Nanobody substitutions at the interface with a Pvc16 protein

The target is a bacterial Pvc16 N-terminal domain-containing protein: MPRHQVIRDVSQTLLGVLRAEMSSQKSKAKAHLAAPTAEFLRKNAPCLVLYLYDIRPSIDVRTNENWHLEEEVTDEKGETHVVRYARPLEMGLHYLLTAAADDLADEHEILALGMKAFLDHPKLHGEELSGDSFFKHDALSVQHDTAFTLETAAAVFSGLGQAARVAIGYRTDARLFSGRELGRSKRVRERHIDVFDQLRPPPGSVSARELGVEAKPPKIVSPPRK

The starting nanobody, numbered sequentially like the target, is: QVQLQESGGGLVQPGGSLRLSCAASGNISNSDVMSWVRQAPGEGREWVSGILSAFGLIDYADSVKGRFTIARDNVKNTLYLLMDSLKSDDTAVYYCAKSGYFGDDNFEETVDSWGQGTQVTVSS

Here is the predicted structure of the unmutated complex.
């Protein structure tokens, strides 16, 4: 599992939602993952732009959850072990959504299409998730970012050398899983009566199996034989 | 960088069927539209069909609706075009393309990657 791709995969998932809505509505505007600089907006109008402008620790999840990833691994001798990893980094991903067009009314319509896309898909799961960094049972919630203020927008656009524009903020949460091992235990196969069940996670632990470590089931779409 | 390779073209009689394949090397994301585009001799490129597989969105050019079926196998990372009821008008080089959009007036400008093409010939 290429877990370091989680930020990319979240961004691509959100872009997919935007592109699906714009395609369904036959919009001529194109959605991008990009910094909305003056040059980019001028070159690519009519467009809808999604920009990851900040990553912050997600205090609500980290403060109130005491869990670890556990995986079953087989060593070179064929013995199965349960490996406990360090806690994941819980992240709030903060996005800006803005639009550009030659006609201001078109610009407003393009922005509203993007807003509607996220309104209609507040939770994404399964095959809606992009890439290979998500666990099988993961879900992605897309929310308006109440931390996104006029001052936030002004700071972001100022940092890009762009005059302030109408924009709306979105937030989603993600986890960056650690590969740092905290401990290992052997799985006992033969005498449950004499051995503590080391494969059963302690309270507050979530095994990789419970999260569906196996790759998402492929969407098999084979052409009918003719 | 994604590399695309088409196969399955050939010579077929009118009314016949053919299946094209496009193998992709590299990542195809849920935000990508995979398309078939064709170019008849002496003509420009015509968008044929596209699929945004993550959301089940499929579209066809009017000229092929009801005769062609696009499909994708995410395990094999392969795009298919099943062509039925072939006509002489369908004679062209067929290309696989990766972009973010279904076909429109500016489709070619949005393409990230093109395949090399496979020839389909429908002889009368």
């Amino acid at each position: 599992m290429p877990r370091h791709q989680v930020i990319r995969d979240v961004s691509q998932t959100l872009l997919g939602v935007l592109r699906a809505e714009m395609s369904s509505q036959k919009s001529k505007a194109k959605a991008h993952l990009a910094a909305p600089t003056a040059e980019f907006l001028r070159k690519n109008a009519p467009c809808l732009v999604l920009y990851l402008y900040d990553i912050r620790p997600s205090i609500d999840v980290r403060t109130n959850e005491n869990w670890h990833l556990e995986e079953e691994v087989t060593d070179e001798k064929g013995e199965t072990h349960v490996v406990r990893y360090a806690r994941p980094l819980e992240m709030g991903l903060h996005y800006l959504l803005t639009a550009a067009a030659d006609d201001l009314a078109d610009e407003h319509e393009i922005l509203a299409l993007g807003m509607k896309a996220f309104l209609d898909h507040p939770k994404l799961h399964g095959e809606e998730l992009s890439g290979d960094s998500f666990f099988k049972h993961d879900a992605l919630s897309v929310q308006h970012d109440t931390a996104f203020t006029l001052e936030t927008a002004a700071a972001v656009f100022s940092g890009l050398g762009q005059a302030a524009r109408v924009a709306i903020g979105y937030r989603t949460d993600a986890r960056l899983f650690s590969g740092r091992e905290l401990g290992r235990s052997k799985r006992v196969r033969e005498r449950h009566i004499d051995v503590f069940d080391q494969l059963r996670p302690p309270p507050g632990s979530v095994s990789a199996r419970e999260l569906g470590v196996e790759a998402k089931p492929p969407k098999i779409v084979s052409p009918p034989r003719k | 960088q994604v590399q695309l390779q088409e196969s399955g073209g050939g010579l077929v009689q009118p009314g016949g069927s053919l299946r094209l394949s496009c193998a992709a090397s590299g990542n195809i994301s849920n935000s990508d539209v995979m398309s078939w585009v064709r170019q008849a001799p002496g003509e420009g490129r015509e968008w044929v069909s596209g699929i945004l597989s993550a959301f089940g969105l499929i579209d066809y050019a009017d000229s092929v609706k009801g005769r062609f079926t696009i499909a994708r196998d995410n395990v094999k990372n392969t795009l298919y075009l099943l062509m039925d009821s072939l006509k002489s008008d369908d004679t062209a080089v067929y290309y696989c393309a990766k972009s973010g959009y279904f076909g429109d007036d500016n489709f070619e400008e949005t393409v990230d990657s093109w395949g090399q093409g496979t020839q389909v010939t429908v002889s009368s």

All structures here, and all gains, losses and unchanged outcomes, are computed rather than measured.

What do the nanobody substitutions D59F and G100N do, given that Asp59 in CDR2 forms a salt bridge with target Lys26 and Gly100 in CDR3 grazes target Arg19? The mutant is predicted to bind far more weakly, so the starting design remains the baseline. No reliable binding geometry emerges. Phenylalanine cannot keep the charge pair, and asparagine may crowd Arg19.

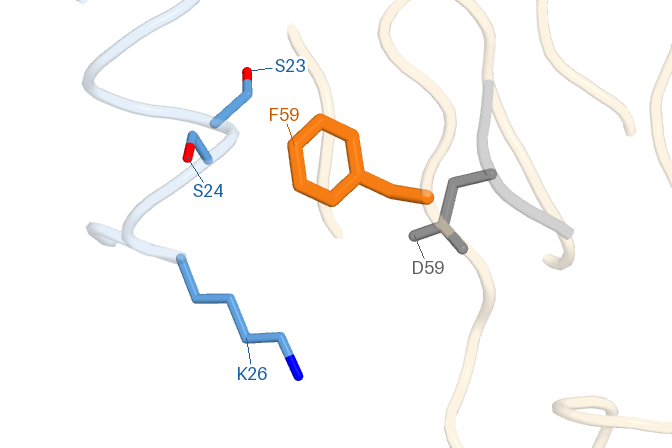
D59F is shown near target Ser23, Ser24 and Lys26, with the old side chain gray, the new one orange and target residues blue. Here and below, any dashes link polar atoms that lie close in one sampled model; the text counts only contacts that most of the models share.

What follows from S31I, L52I, G100P and T110D? In the baseline, CDR1's Ser31 hydrogen-bonds to target Gln12 and Arg19 and touches Leu15, CDR2's Leu52 rests on target Ala20, Gly100 grazes target Arg19, and CDR3's Thr110 has no steady partner. The set is predicted to stabilize the complex and becomes the baseline. In a shifted pose, Ile31 meets target Gln12 and Gly16, Ile52 stays on Ala20, and Pro100 lies against Arg19. Asp110 takes over from binder Asp104 in pairing with target Lys30. Added nonpolar contact may help, but no substitution can be credited alone.

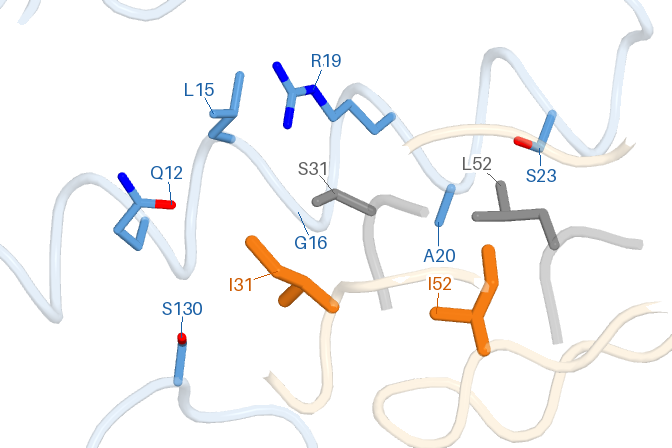
S31I and L52I appear with target Gln12, Gly16, Arg19 and Ala20.

With Ile52 on target Ala20 and Pro100 on target Arg19, how do I52L and P100T fare? Predicted binding is weaker. Both new residues keep those partners, but the nanobody shifts and its Asp110 loses the salt bridge to target Lys30. Side-chain shape here may help position other contacts.

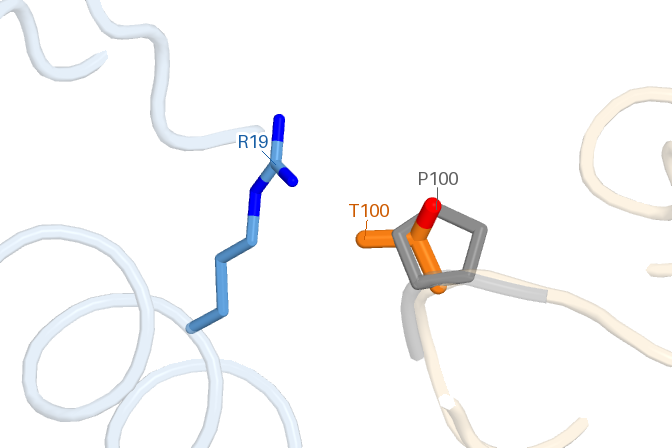
P100T is shown beside target Arg19.

What about A54G and L57S in CDR2, where Ala54 brushes target Glu127 and Glu128 and Leu57 covers target Ala20? The pair is predicted to destabilize the complex greatly, and the nanobody cannot be placed with confidence. Serine probably gives up nonpolar cover of Ala20, while glycine may loosen the loop.

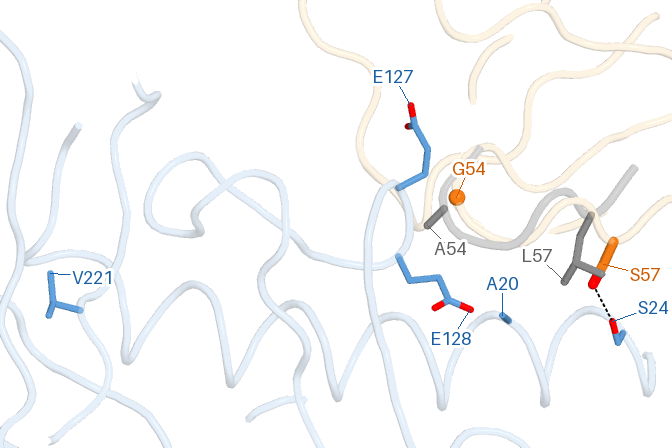
A54G and L57S appear with target Ala20, Glu127 and Glu128.

How does A54K, beside the same glutamates, combine with Y101F? CDR3's Tyr101 lies against target Arg19, Met22 and Lys30 and hydrogen-bonds to the backbone of target Ala31. This mutant is expected to bind much more weakly, and its contacts are uncertain. Removing the hydroxyl may cost the hydrogen bond, or lysine may fit poorly despite its complementary charge.

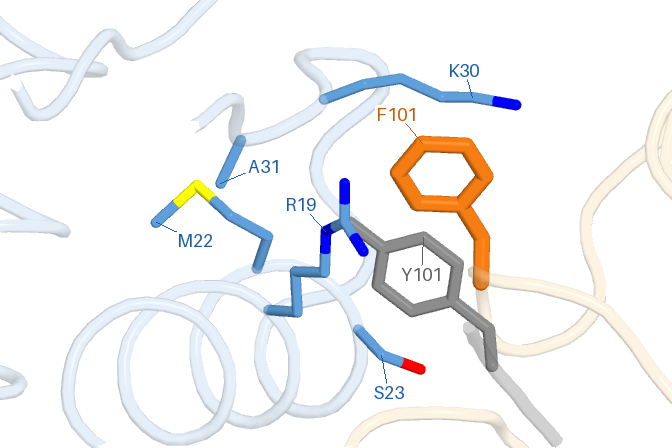
Y101F is shown among target Arg19, Met22, Lys30 and Ala31.

What happens with N30H, F102H, D104Q and D110E? CDR1's Asn30 hydrogen-bonds to target Ser130 and the backbone of Glu127 and Leu129. In CDR3, Phe102 contacts target Ser23, while Asp104 and Asp110 pair with target Lys28 and Lys30, respectively. A large destabilization is predicted, with no dependable pose. Disturbing polar contacts in two loops at once is a plausible cause.

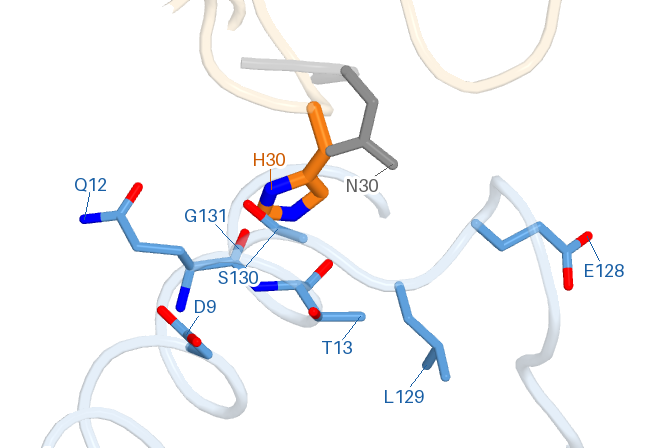
N30H is overlaid on the baseline pose near target Glu128, Leu129 and Ser130.

Do P100A and D104E matter, when Pro100 touches target Arg19 and Asp104 pairs with target Lys28? Predicted binding is essentially unchanged, and the baseline stays. As the pose adjusts, Ala100 still touches Arg19, Glu104 pairs with target Lys26, and binder Tyr101 gains a hydrogen bond to Arg19. The proline ring seems dispensable, unless the new contacts offset its loss.

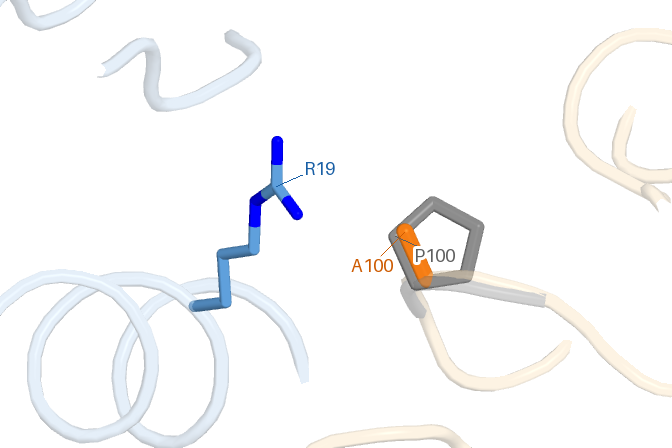
P100A is shown beside target Arg19.

What results from N30L and D104Y, which replace the asparagine bonded to the target's Glu127 to Ser130 loop and the aspartate paired with target Lys28? The mutant is predicted to bind more tightly and becomes the baseline. Leu30 rests on target Glu127, and Tyr104 on target Ser23 and Lys26. The nanobody shifts: its Phe55 leaves target Gly16, its Ile31 reaches target Glu128, and its framework Asn74 and CDR3 Tyr101 hydrogen-bond to target Glu127 and Arg19, respectively. These gains apparently outweigh the lost polar contacts.

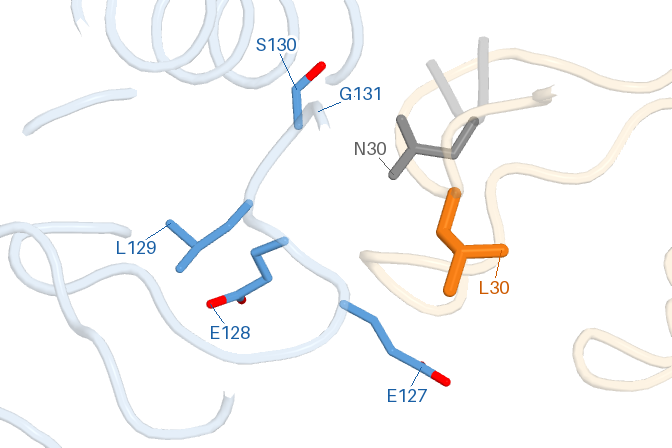
N30L appears beside the target loop from Glu127 to Gly131.

How do Y101R and D105Q fare, given Tyr101's contacts with target Arg19, Met22, Lys30 and Ala31, and the faint contact of CDR3's Asp105 with target Lys28? Much weaker binding is predicted, without a trustworthy pose. Arginine would sit between positive target residues, and removing an acid may add to the repulsion.

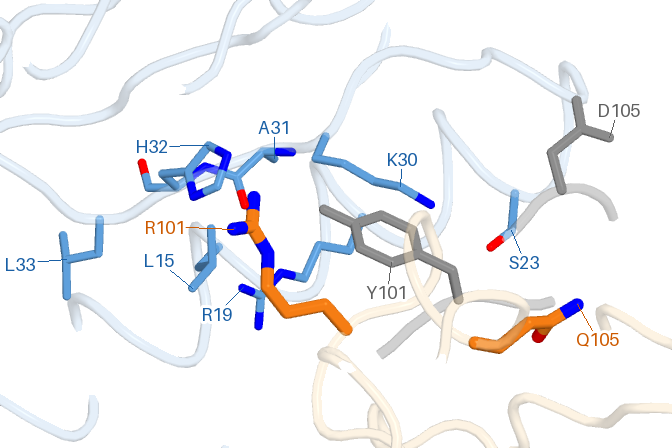
Y101R and D105Q are overlaid on the baseline pose near target Arg19, Lys30 and Ala31.

What do I31T, I52L, A54Q and P100G do together? Ile31 touches target Gly16, Glu128 and Ser130, Ile52 covers target Ala20, Ala54 brushes target Glu127 and Glu128, and Pro100 meets target Arg19. The substitutions are predicted to destabilize the complex sharply. Gln54 gains contacts with Gly16 and Glu128, and Leu52 keeps Ala20, but Thr31 retains only Ser130 and Gly100 hardly reaches Arg19. The shifted nanobody also loses hydrogen bonds from its Asn74 and Phe102. Reduced packing at positions 31 and 100 may outweigh what glutamine adds.

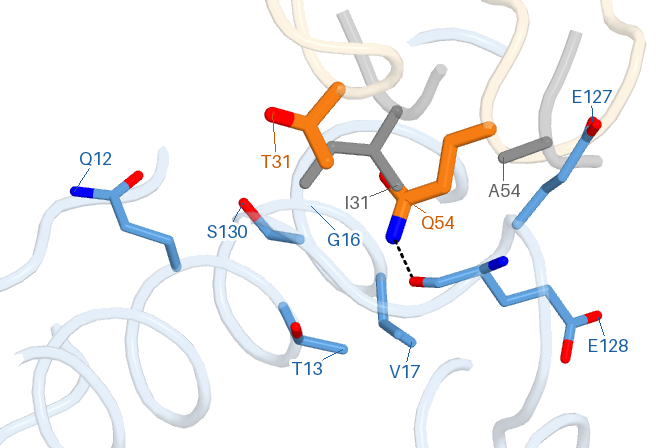
I31T and A54Q appear with target Gly16, Glu128 and Ser130.

What if Y101K and Y104F replace the tyrosine beside target Arg19 and Lys30 and the one on target Ser23 and Lys26? The mutant is predicted to bind far more weakly, and no convincing complex is modelled. Lysine in a positive neighborhood is the likelier culprit, although losing the Tyr104 hydroxyl could contribute.

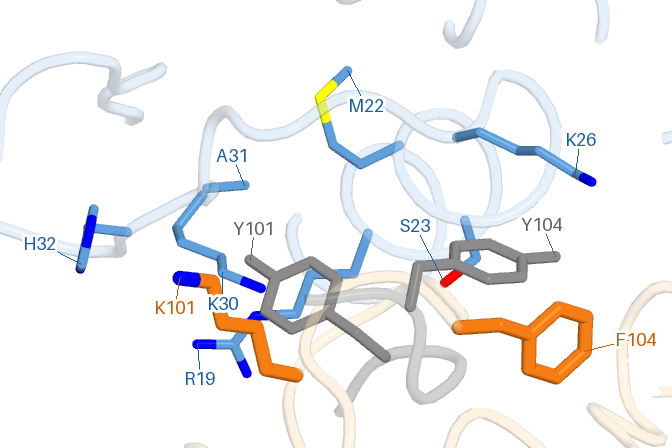
Y101K and Y104F are overlaid on the baseline pose near target Arg19, Ser23, Lys26 and Lys30.

How does Y101R, at that same site, behave alongside D59E, when Asp59 now only skims target Lys26? Strong destabilization is predicted, and the pose is unresolved. Every mutant lacking Tyr101 fares this way, which suggests that its ring and hydroxyl matter, though it is never changed alone.

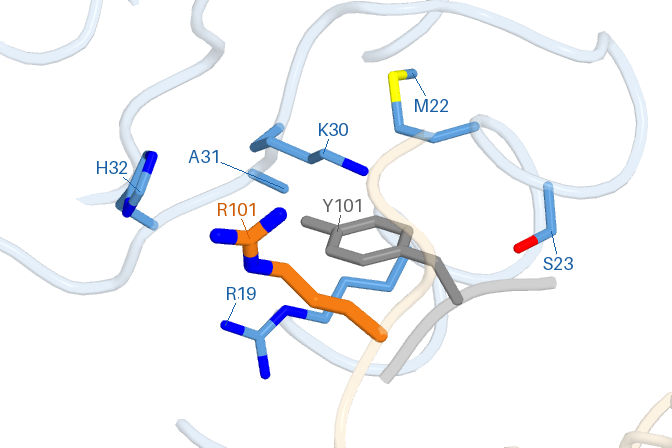
Y101R is overlaid on the baseline pose near target Arg19, Met22 and Lys30.

What is the effect of I51W and I58L in CDR2, where Ile51 grazes target Ile220 and Ile58 sits against it? Predicted binding is much weaker. Neither new residue holds a steady target contact, and the shifted nanobody loses the bond from its Asn74 to target Glu127. Bulky tryptophan may distort the base of CDR2, but the contacts alone do not explain so large a drop.

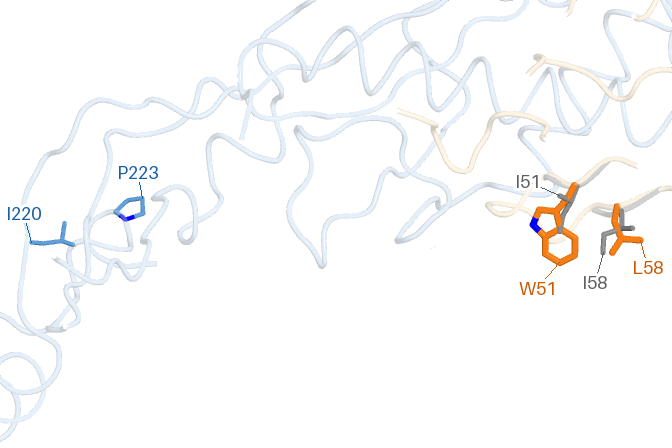
I58L and I51W appear with target Ile220 and Pro223.

What do L30N and I31L do in CDR1, where Leu30 touches target Glu127 and Ile31 touches target Gly16, Glu128 and Ser130? They are predicted to stabilize the complex and are carried forward. Asn30 keeps the Glu127 contact and adds a hydrogen bond to its backbone, Leu31 meets target Thr13, Gly16 and Ser130, and a shift brings binder Phe55 onto target Leu124. Leucine may fit the target helix better while asparagine satisfies the loop backbone, though their effects cannot be separated.

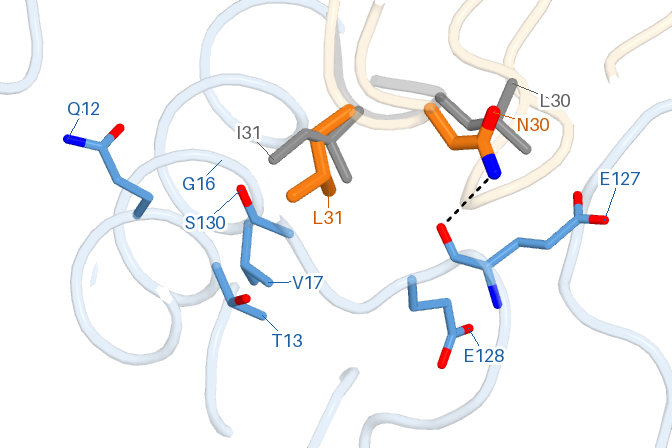
I31L and L30N appear with target Thr13, Gly16, Glu127 and Ser130.

This mutant is the best overall and is predicted to bind far more tightly than the start. It carries S31L, L52I, G100P, D104Y and T110D: QVQLQESGGGLVQPGGSLRLSCAASGNISNLDVMSWVRQAPGEGREWVSGIISAFGLIDYADSVKGRFTIARDNVKNTLYLLMDSLKSDDTAVYYCAKSPYFGYDNFEEDVDSWGQGTQVTVSS

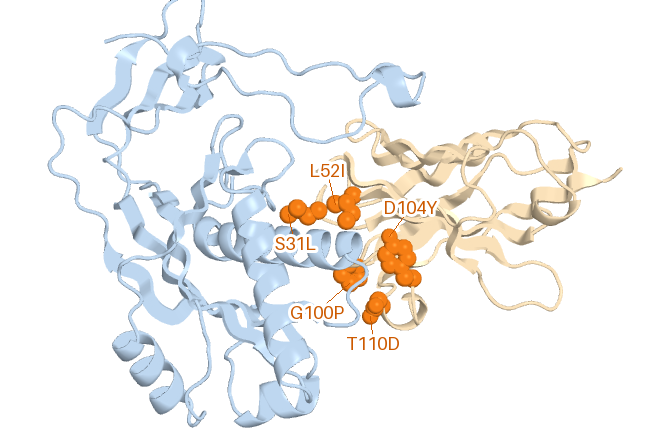
The whole complex shows the target in pale blue, the nanobody in pale orange and side chains that differ from the start as orange spheres.

The predictions favor nonpolar cover of the target helix around Gly16 and Ala20, supplied by binder Leu31, Ile52, Phe55 and Leu57, with compact proline or perhaps alanine at position 100 against target Arg19. In CDR3, they favor Tyr101 for both packing and hydrogen bonding, aromatic Phe102 and Tyr104 near target Ser23, and acidic Asp110 facing target Lys30. Binder Asn30 and Asn74 add hydrogen bonds to target Glu127. Because the substitutions come in groups, the cautions are inferences: avoid replacing Tyr101, especially with a positive residue, placing small polar side chains at binder positions 31 or 57, or disturbing binder Ile51, Ala54 and Ile58.